Biochemist: The target is acyl carrier protein from Clostridia: MSCADKVKELIAKQLNKPVADITEEKDVKVDLGADSLDVVDMIMSFEDEFGISVPDEEAVNIKTVGDIIKLIDEKASK

The starting nanobody, numbered sequentially, is: QVQLQESGGGLVQAGGSLRLSCAASGSISDFIKTGWYRQAPGKQRELLASIYRNGRTNYADSVKDRFTISRDNAKNTVYLQINSLKPEDTAVYYCNSLYIDYSGELESYWGQGTQVTVSS

A model of the two together, with the target as the first chain:
Amino acid sequence: MSCADKVKELIAKQLNKPVADITEEKDVKVDLGADSLDVVDMIMSFEDEFGISVPDEEAVNIKTVGDIIKLIDEKASK
Amino acid sequence: QVQLQESGGGLVQAGGSLRLSCAASGSISDFIKTGWYRQAPGKQRELLASIYRNGRTNYADSVKDRFTISRDNAKNTVYLQINSLKPEDTAVYYCNSLYIDYSGELESYWGQGTQVTVSS
């Protein structure tokens, strides 16, 4: 399973949405209905799944599913 | 208004240890997450360790064997124990706390930093 596929699964699970709705252009708050606690919970799931650490300044700047995938790719490749 | 203040830095010989403190003027139970970072001259600030309100911790691979983050809610303080120090650990160490503001937005707040200098 690709990094992008796993990210979409985790988002879908957190927000109780079909994974097909989780596309890269979607804003997690505006389009998918996440609140700030949902974003924090998603970040914790990503840290566990991918063995990464997400700085606060990157966490506060998350908007789209694509932003998340890019962030995870960058953190996991190092 | 909540303020964060780091302390516990100083000059230490290689192989030594320090315990850094991040004291909050308000309740740390209001923070979602508190993290310790460091910045050496000319380098980008890097995240070392974090502790979430629910007690979960996360560590950068570079320090996970030597650093330990902990929290004492009664003292409104988050600690970073830094062991087996090396000259390359020389940096200003900062804490940052993540919180949700009045409008529901995710925000963070930095402390002023404490200097750690490791001599060889």

Structural biologist: Every structure and outcome here is a computed prediction, not an assay measurement.

Biochemist: What does L98G do in the binder's CDR3?

Structural biologist: It is expected to reduce affinity sharply, so the starting design remains the running best. The leucine rests against target D56, and with glycine the complex cannot be modelled reliably. Removing the side chain probably leaves a gap and loosens the loop.

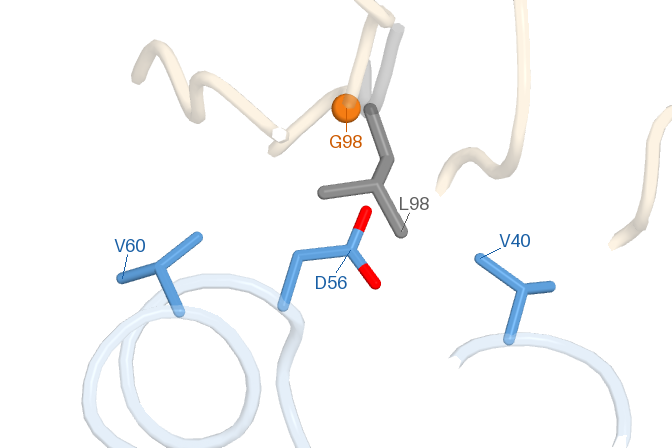
L98G beside target V40, D56 and V60, with the old side chain gray, the new one orange and target residues blue. Here and below, any dashes link polar atoms that lie close in one sampled model; the discussion ignores those that don't recur across predictions.

Biochemist: And Y52I/I100M, in CDR2 and CDR3?

Structural biologist: That mutant badly underperforms in silico. Binder Y52 covers target V40 and M44 and hydrogen-bonds to E47, while binder I100 lies against target S36 and L37. The replacements are hydrophobic but differently shaped, and no dependable pose emerges. Either could be responsible.

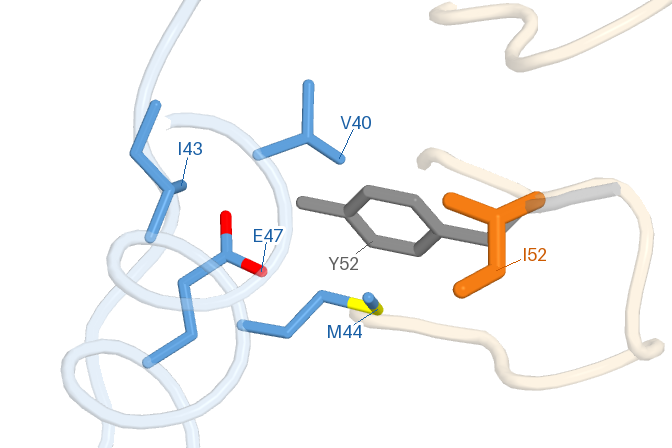
Y52I laid onto the earlier design's pose, near target V40, M44 and E47.

Biochemist: How does S108N fare in CDR3?

Structural biologist: It is predicted to stabilize the complex and becomes the running best. Serine only grazes target D56, whereas asparagine settles against both D56 and V60. The longer polar side chain seems to fill spare room, although framework L47 loses touch with target V54.

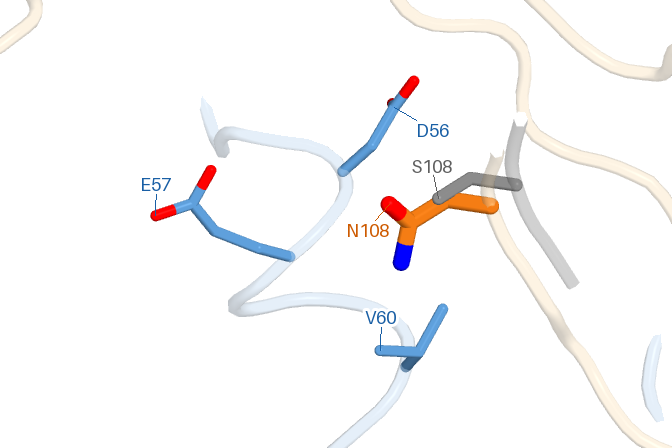
S108N with target D56, E57 and V60.

Biochemist: With N108 in place, what about R56D/I100L/L106F?

Structural biologist: This is expected to be a much weaker binder, and its placement is uncertain. In the running best, CDR2's R56 leans on target M44, hydrogen-bonds to its backbone and forms a salt bridge with D48. Aspartate could repel that acid. But the other edits reshape the side chains meeting target L37, V40 and V60, so the cause is unresolved.

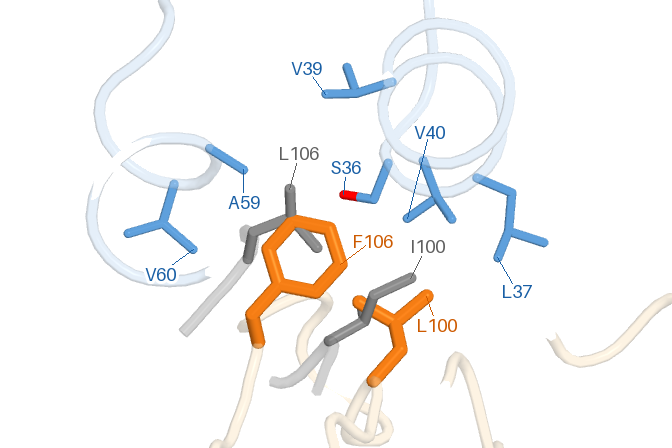
L106F and I100L with target S36, L37, V40 and V60.

Biochemist: What happens with Y59N/S97R/L98T?

Structural biologist: It is predicted to destabilize the complex severely. Binder position 59 still just brushes target S53, but R97 finds no lasting partner and T98 hardly reaches target D56. Binder N96 also leaves D56, and K33 loses its hydrogen bond to the target's V54 backbone. Shortening L98 may again matter, though it isn't isolated here.

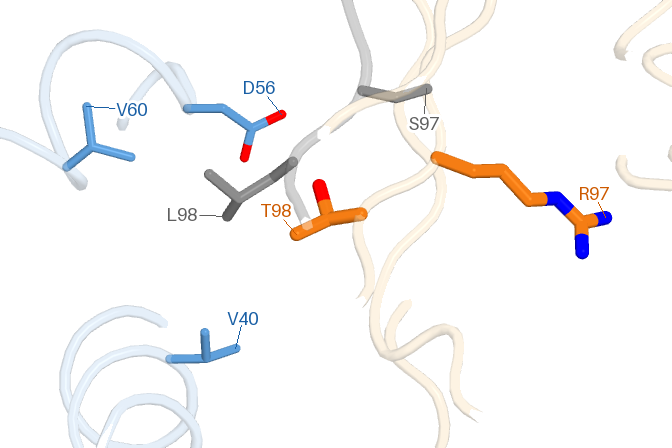
L98T and S97R near target V40, D56 and V60.

Biochemist: And Y52N by itself?

Structural biologist: It underperforms the running best by a wide margin in silico. Tyrosine supplies contact with target M44 and a hydrogen bond to E47, while the mutant has no trustworthy binding mode. Asparagine can hydrogen-bond too, but presumably lacks the reach and the broad nonpolar face.

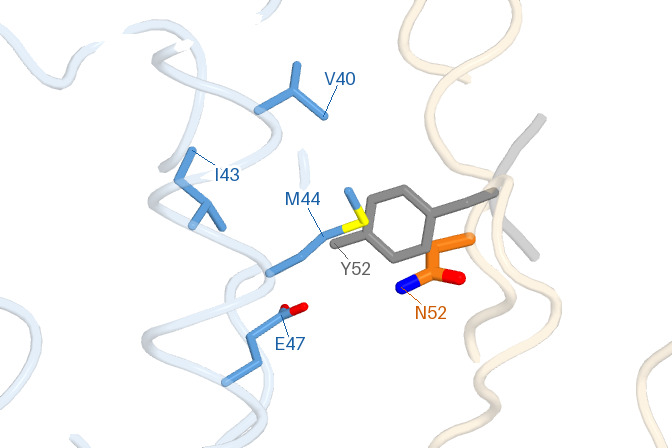
Y52N with target V40, I43, M44 and E47.

Biochemist: What does D30R do in CDR1?

Structural biologist: Predicted affinity is essentially unchanged, so the edit isn't kept. Neither side chain engages the target steadily. Although the target is acidic, adding positive charge without a partner apparently achieves little.

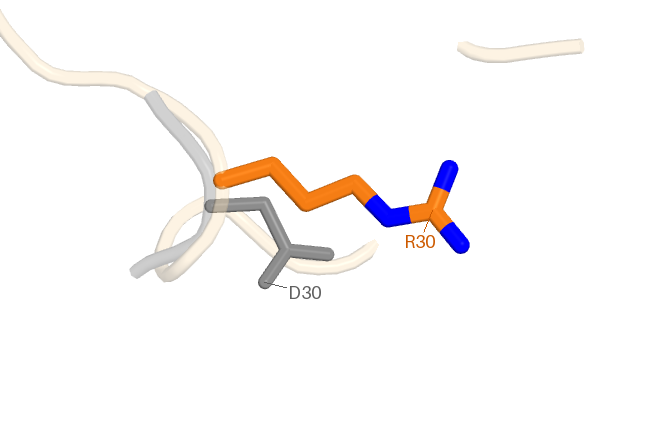
D30R, with no target residue close enough to be drawn.

Biochemist: How about S97G/I100T/L106F, all in CDR3?

Structural biologist: A large reduction in affinity is expected. Binder F106 adds target S36 and V39 to the leucine's V40 and V60 contacts, but T100 gives up target L37, and G97 loses a faint contact with target D56. Binder E105's salt bridge to target K29 also disappears. New backbone hydrogen bonds form elsewhere, yet apparently don't compensate.

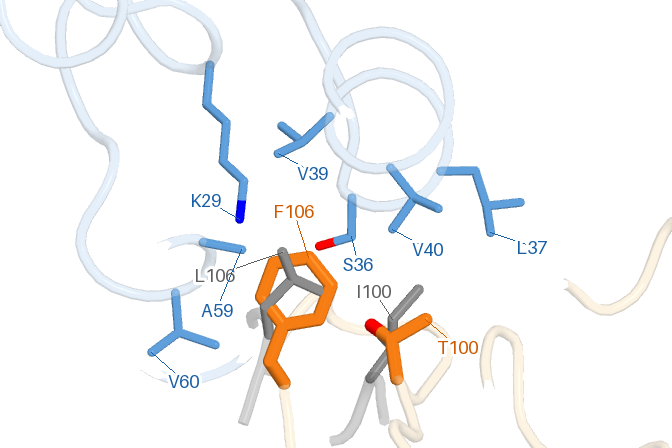
L106F and I100T with target S36, L37, V39, V40 and V60.

Biochemist: And E105D, in the same loop?

Structural biologist: It performs about the same in silico and isn't adopted. The shorter aspartate loses the salt bridge to target K29 and only skims K29 and S36. That suggests this charge pair contributes little, as is common for exposed ones.

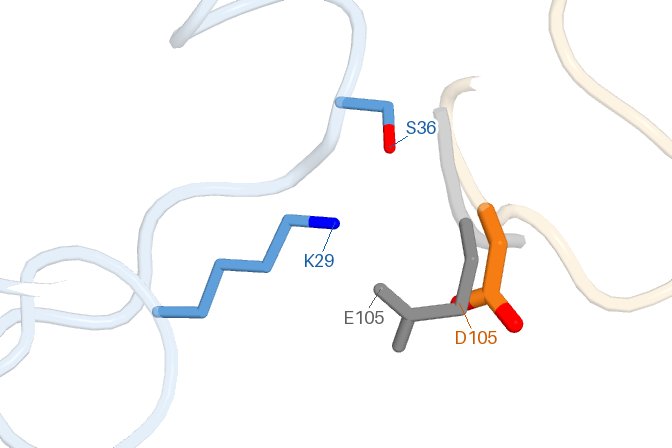
E105D beside target K29 and S36.

Biochemist: What comes of Y59W/I100G?

Structural biologist: The complex is predicted to be strongly destabilized. Binder W59 gains a backbone hydrogen bond to target S53, but G100 abandons target S36 and L37. Binder K33 and R56 also lose their hydrogen bonds to the target's backbone. Stripping the isoleucine is a plausible cause, though the tryptophan may contribute.

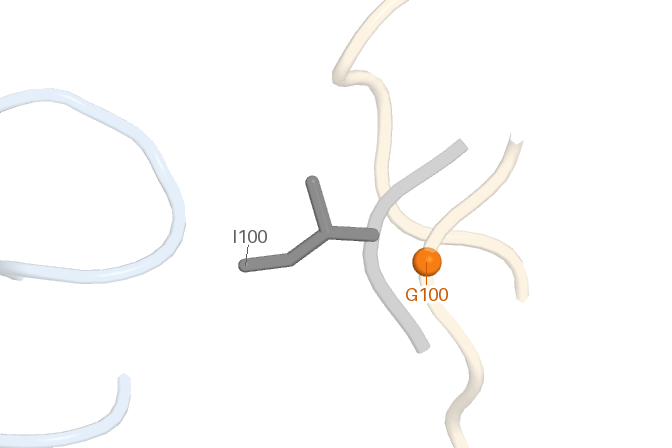
I100G, with the old binder laid onto the new pose and no target residue close enough to be drawn.

Biochemist: What about Y52G?

Structural biologist: It is expected to be a far weaker binder. Glycine scarcely meets target M44 and loses the hydrogen bond to E47. Binder R53 picks up a salt bridge with target D41, but that doesn't appear to replace the missing ring.

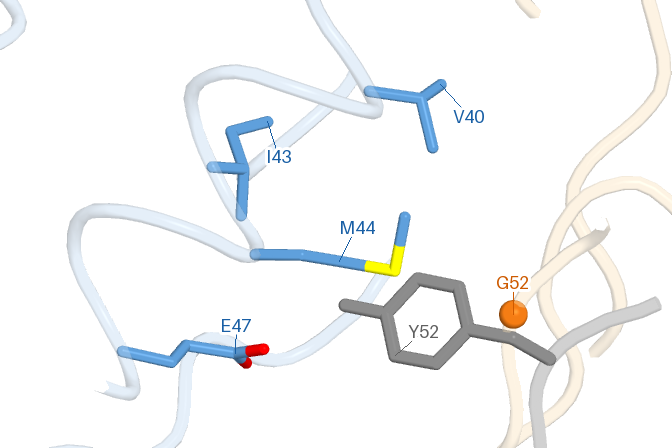
Y52G near target V40, I43, M44 and E47.

Biochemist: How does R56K/G104E/N108D compare?

Structural biologist: Expected affinity stays about level, and the running best stands. Binder K56 retains the contact with target M44 and the D48 salt bridge, losing the backbone hydrogen bond. Binder E104 still bonds to target S36 through its backbone, which needs no particular side chain. Binder D108 stays against target D56 but loses V60 and sits near the like-charged E57. Small gains and losses could be cancelling.

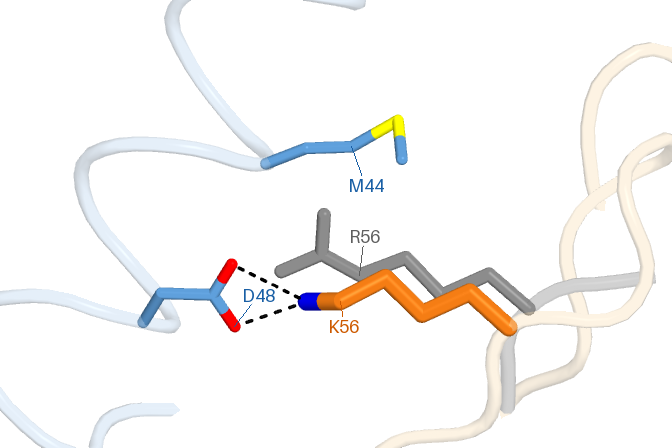
R56K with target M44 and D48.

Biochemist: And D30R/F31Y/K33R, together in CDR1?

Structural biologist: This mutant outperforms the running best in silico and replaces it. Binder R33 keeps lysine's salt bridge to target D56 and hydrogen bond to the V54 backbone, and adds a salt bridge to E47. Framework Y37 also engages target D56 more fully. Binder R30 and Y31 make no steady contact, and D30R alone changes little, so R33 spanning two acids is the likeliest explanation, though it isn't tested separately.

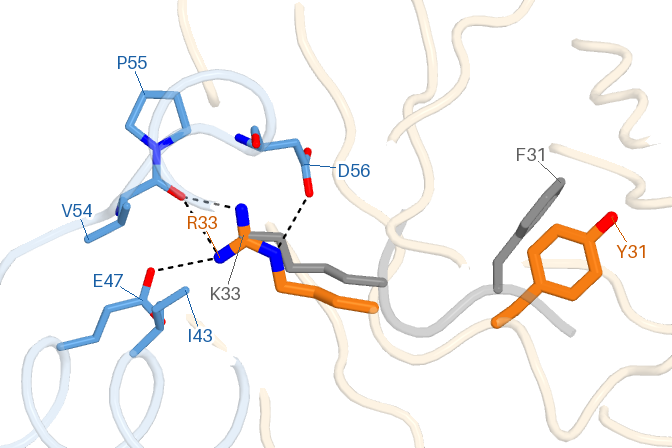
K33R and F31Y with target E47, V54 and D56.

Biochemist: Building on that, what does Y52F/Y59P do?

Structural biologist: Predicted stability hardly moves, so neither edit is carried forward. Binder F52 still covers target V40 and M44 but cannot hydrogen-bond to E47, which binder N58 now does. Binder P59 loses only a glancing contact with target S53. I infer that the ring at 52 matters more than its hydroxyl.

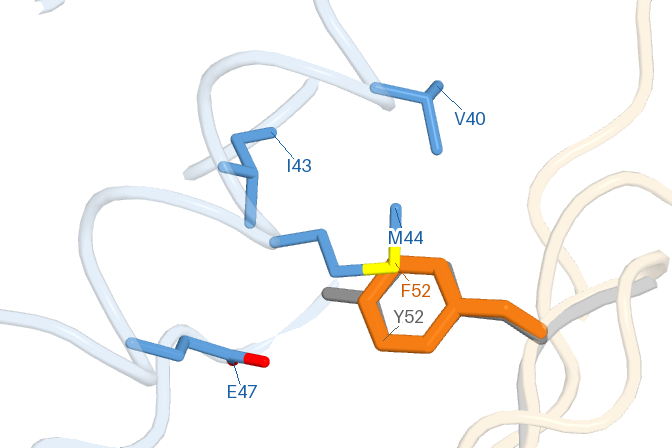
Y52F with target V40, I43, M44 and E47.

Biochemist: What about I28V/R53S, in CDR1 and CDR2?

Structural biologist: It is expected to enhance affinity and becomes the running best. Neither new residue contacts the target steadily, and the old arginine only brushes target L37. Binder R30 now lies against L37, R56 regains a hydrogen bond to the target's M44 backbone, and N58 trades target S53 for E47. The loops may settle better, but direct contacts don't explain the gain.

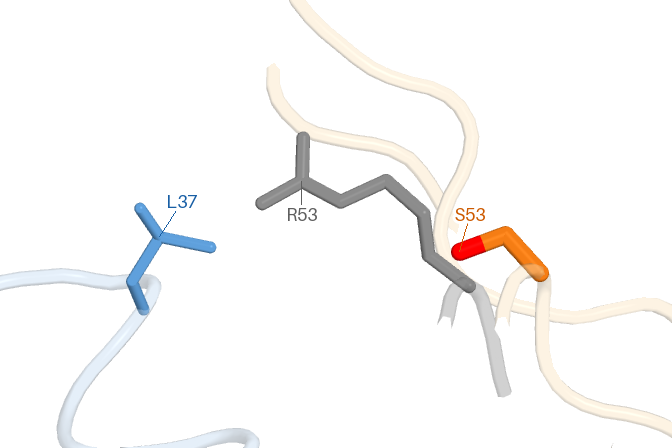
R53S near target L37.

Biochemist: And Y52M on that background?

Structural biologist: It is expected to be a weaker binder and isn't kept. Methionine maintains contact with target M44 but loses the hydrogen bond to E47, and framework Y37 loosens its hold on target D56. Since phenylalanine is tolerated in its paired mutant, a flexible chain is probably an imperfect substitute for a flat ring.

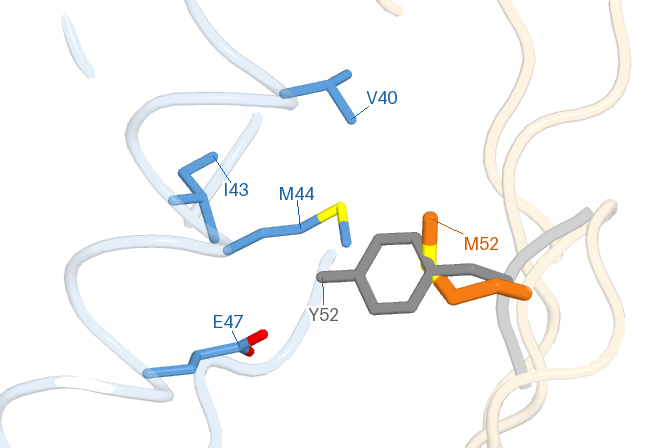
Y52M with target V40, I43, M44 and E47.

Biochemist: Which design is best overall?

Structural biologist: The one carrying I28V/D30R/F31Y/K33R/R53S/S108N. It far outperforms the start in silico, and its interface is confidently predicted. Its sequence is: QVQLQESGGGLVQAGGSLRLSCAASGSVSRYIRTGWYRQAPGKQRELLASIYSNGRTNYADSVKDRFTISRDNAKNTVYLQINSLKPEDTAVYYCNSLYIDYSGELENYWGQGTQVTVSS

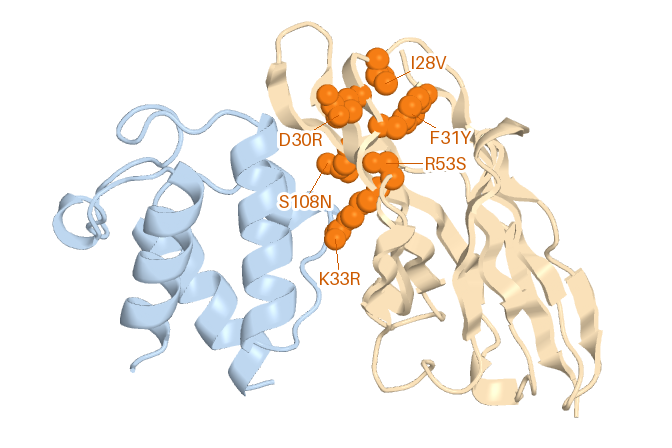
The whole final complex, target pale blue and binder pale orange, with side chains that differ from the start as orange spheres.

Biochemist: So what does this target want from a binder?

Structural biologist: The predictions favor covering its hydrophobic patch while pairing with the nearby acids. That means an aromatic ring at binder position 52 against target M44, with binder I100 and L106 over target L37, V40 and V60, although those two are only ever changed alongside other edits. They also favor keeping binder L98 and placing asparagine rather than serine at 108, beside target D56 and V60.

For charge, they favor arginine at binder 33, bridging target E47 and D56, and arginine or lysine at binder 56, facing target D48. Binder positions 104 and 105 look more forgiving.

The edits to avoid are non-aromatic replacements at binder 52, glycine at 98 and, less certainly, smaller residues at 100 or an acid at 56. Positive charge seems to help where it reaches a specific acid, and extra contacts alone don't guarantee better predicted binding.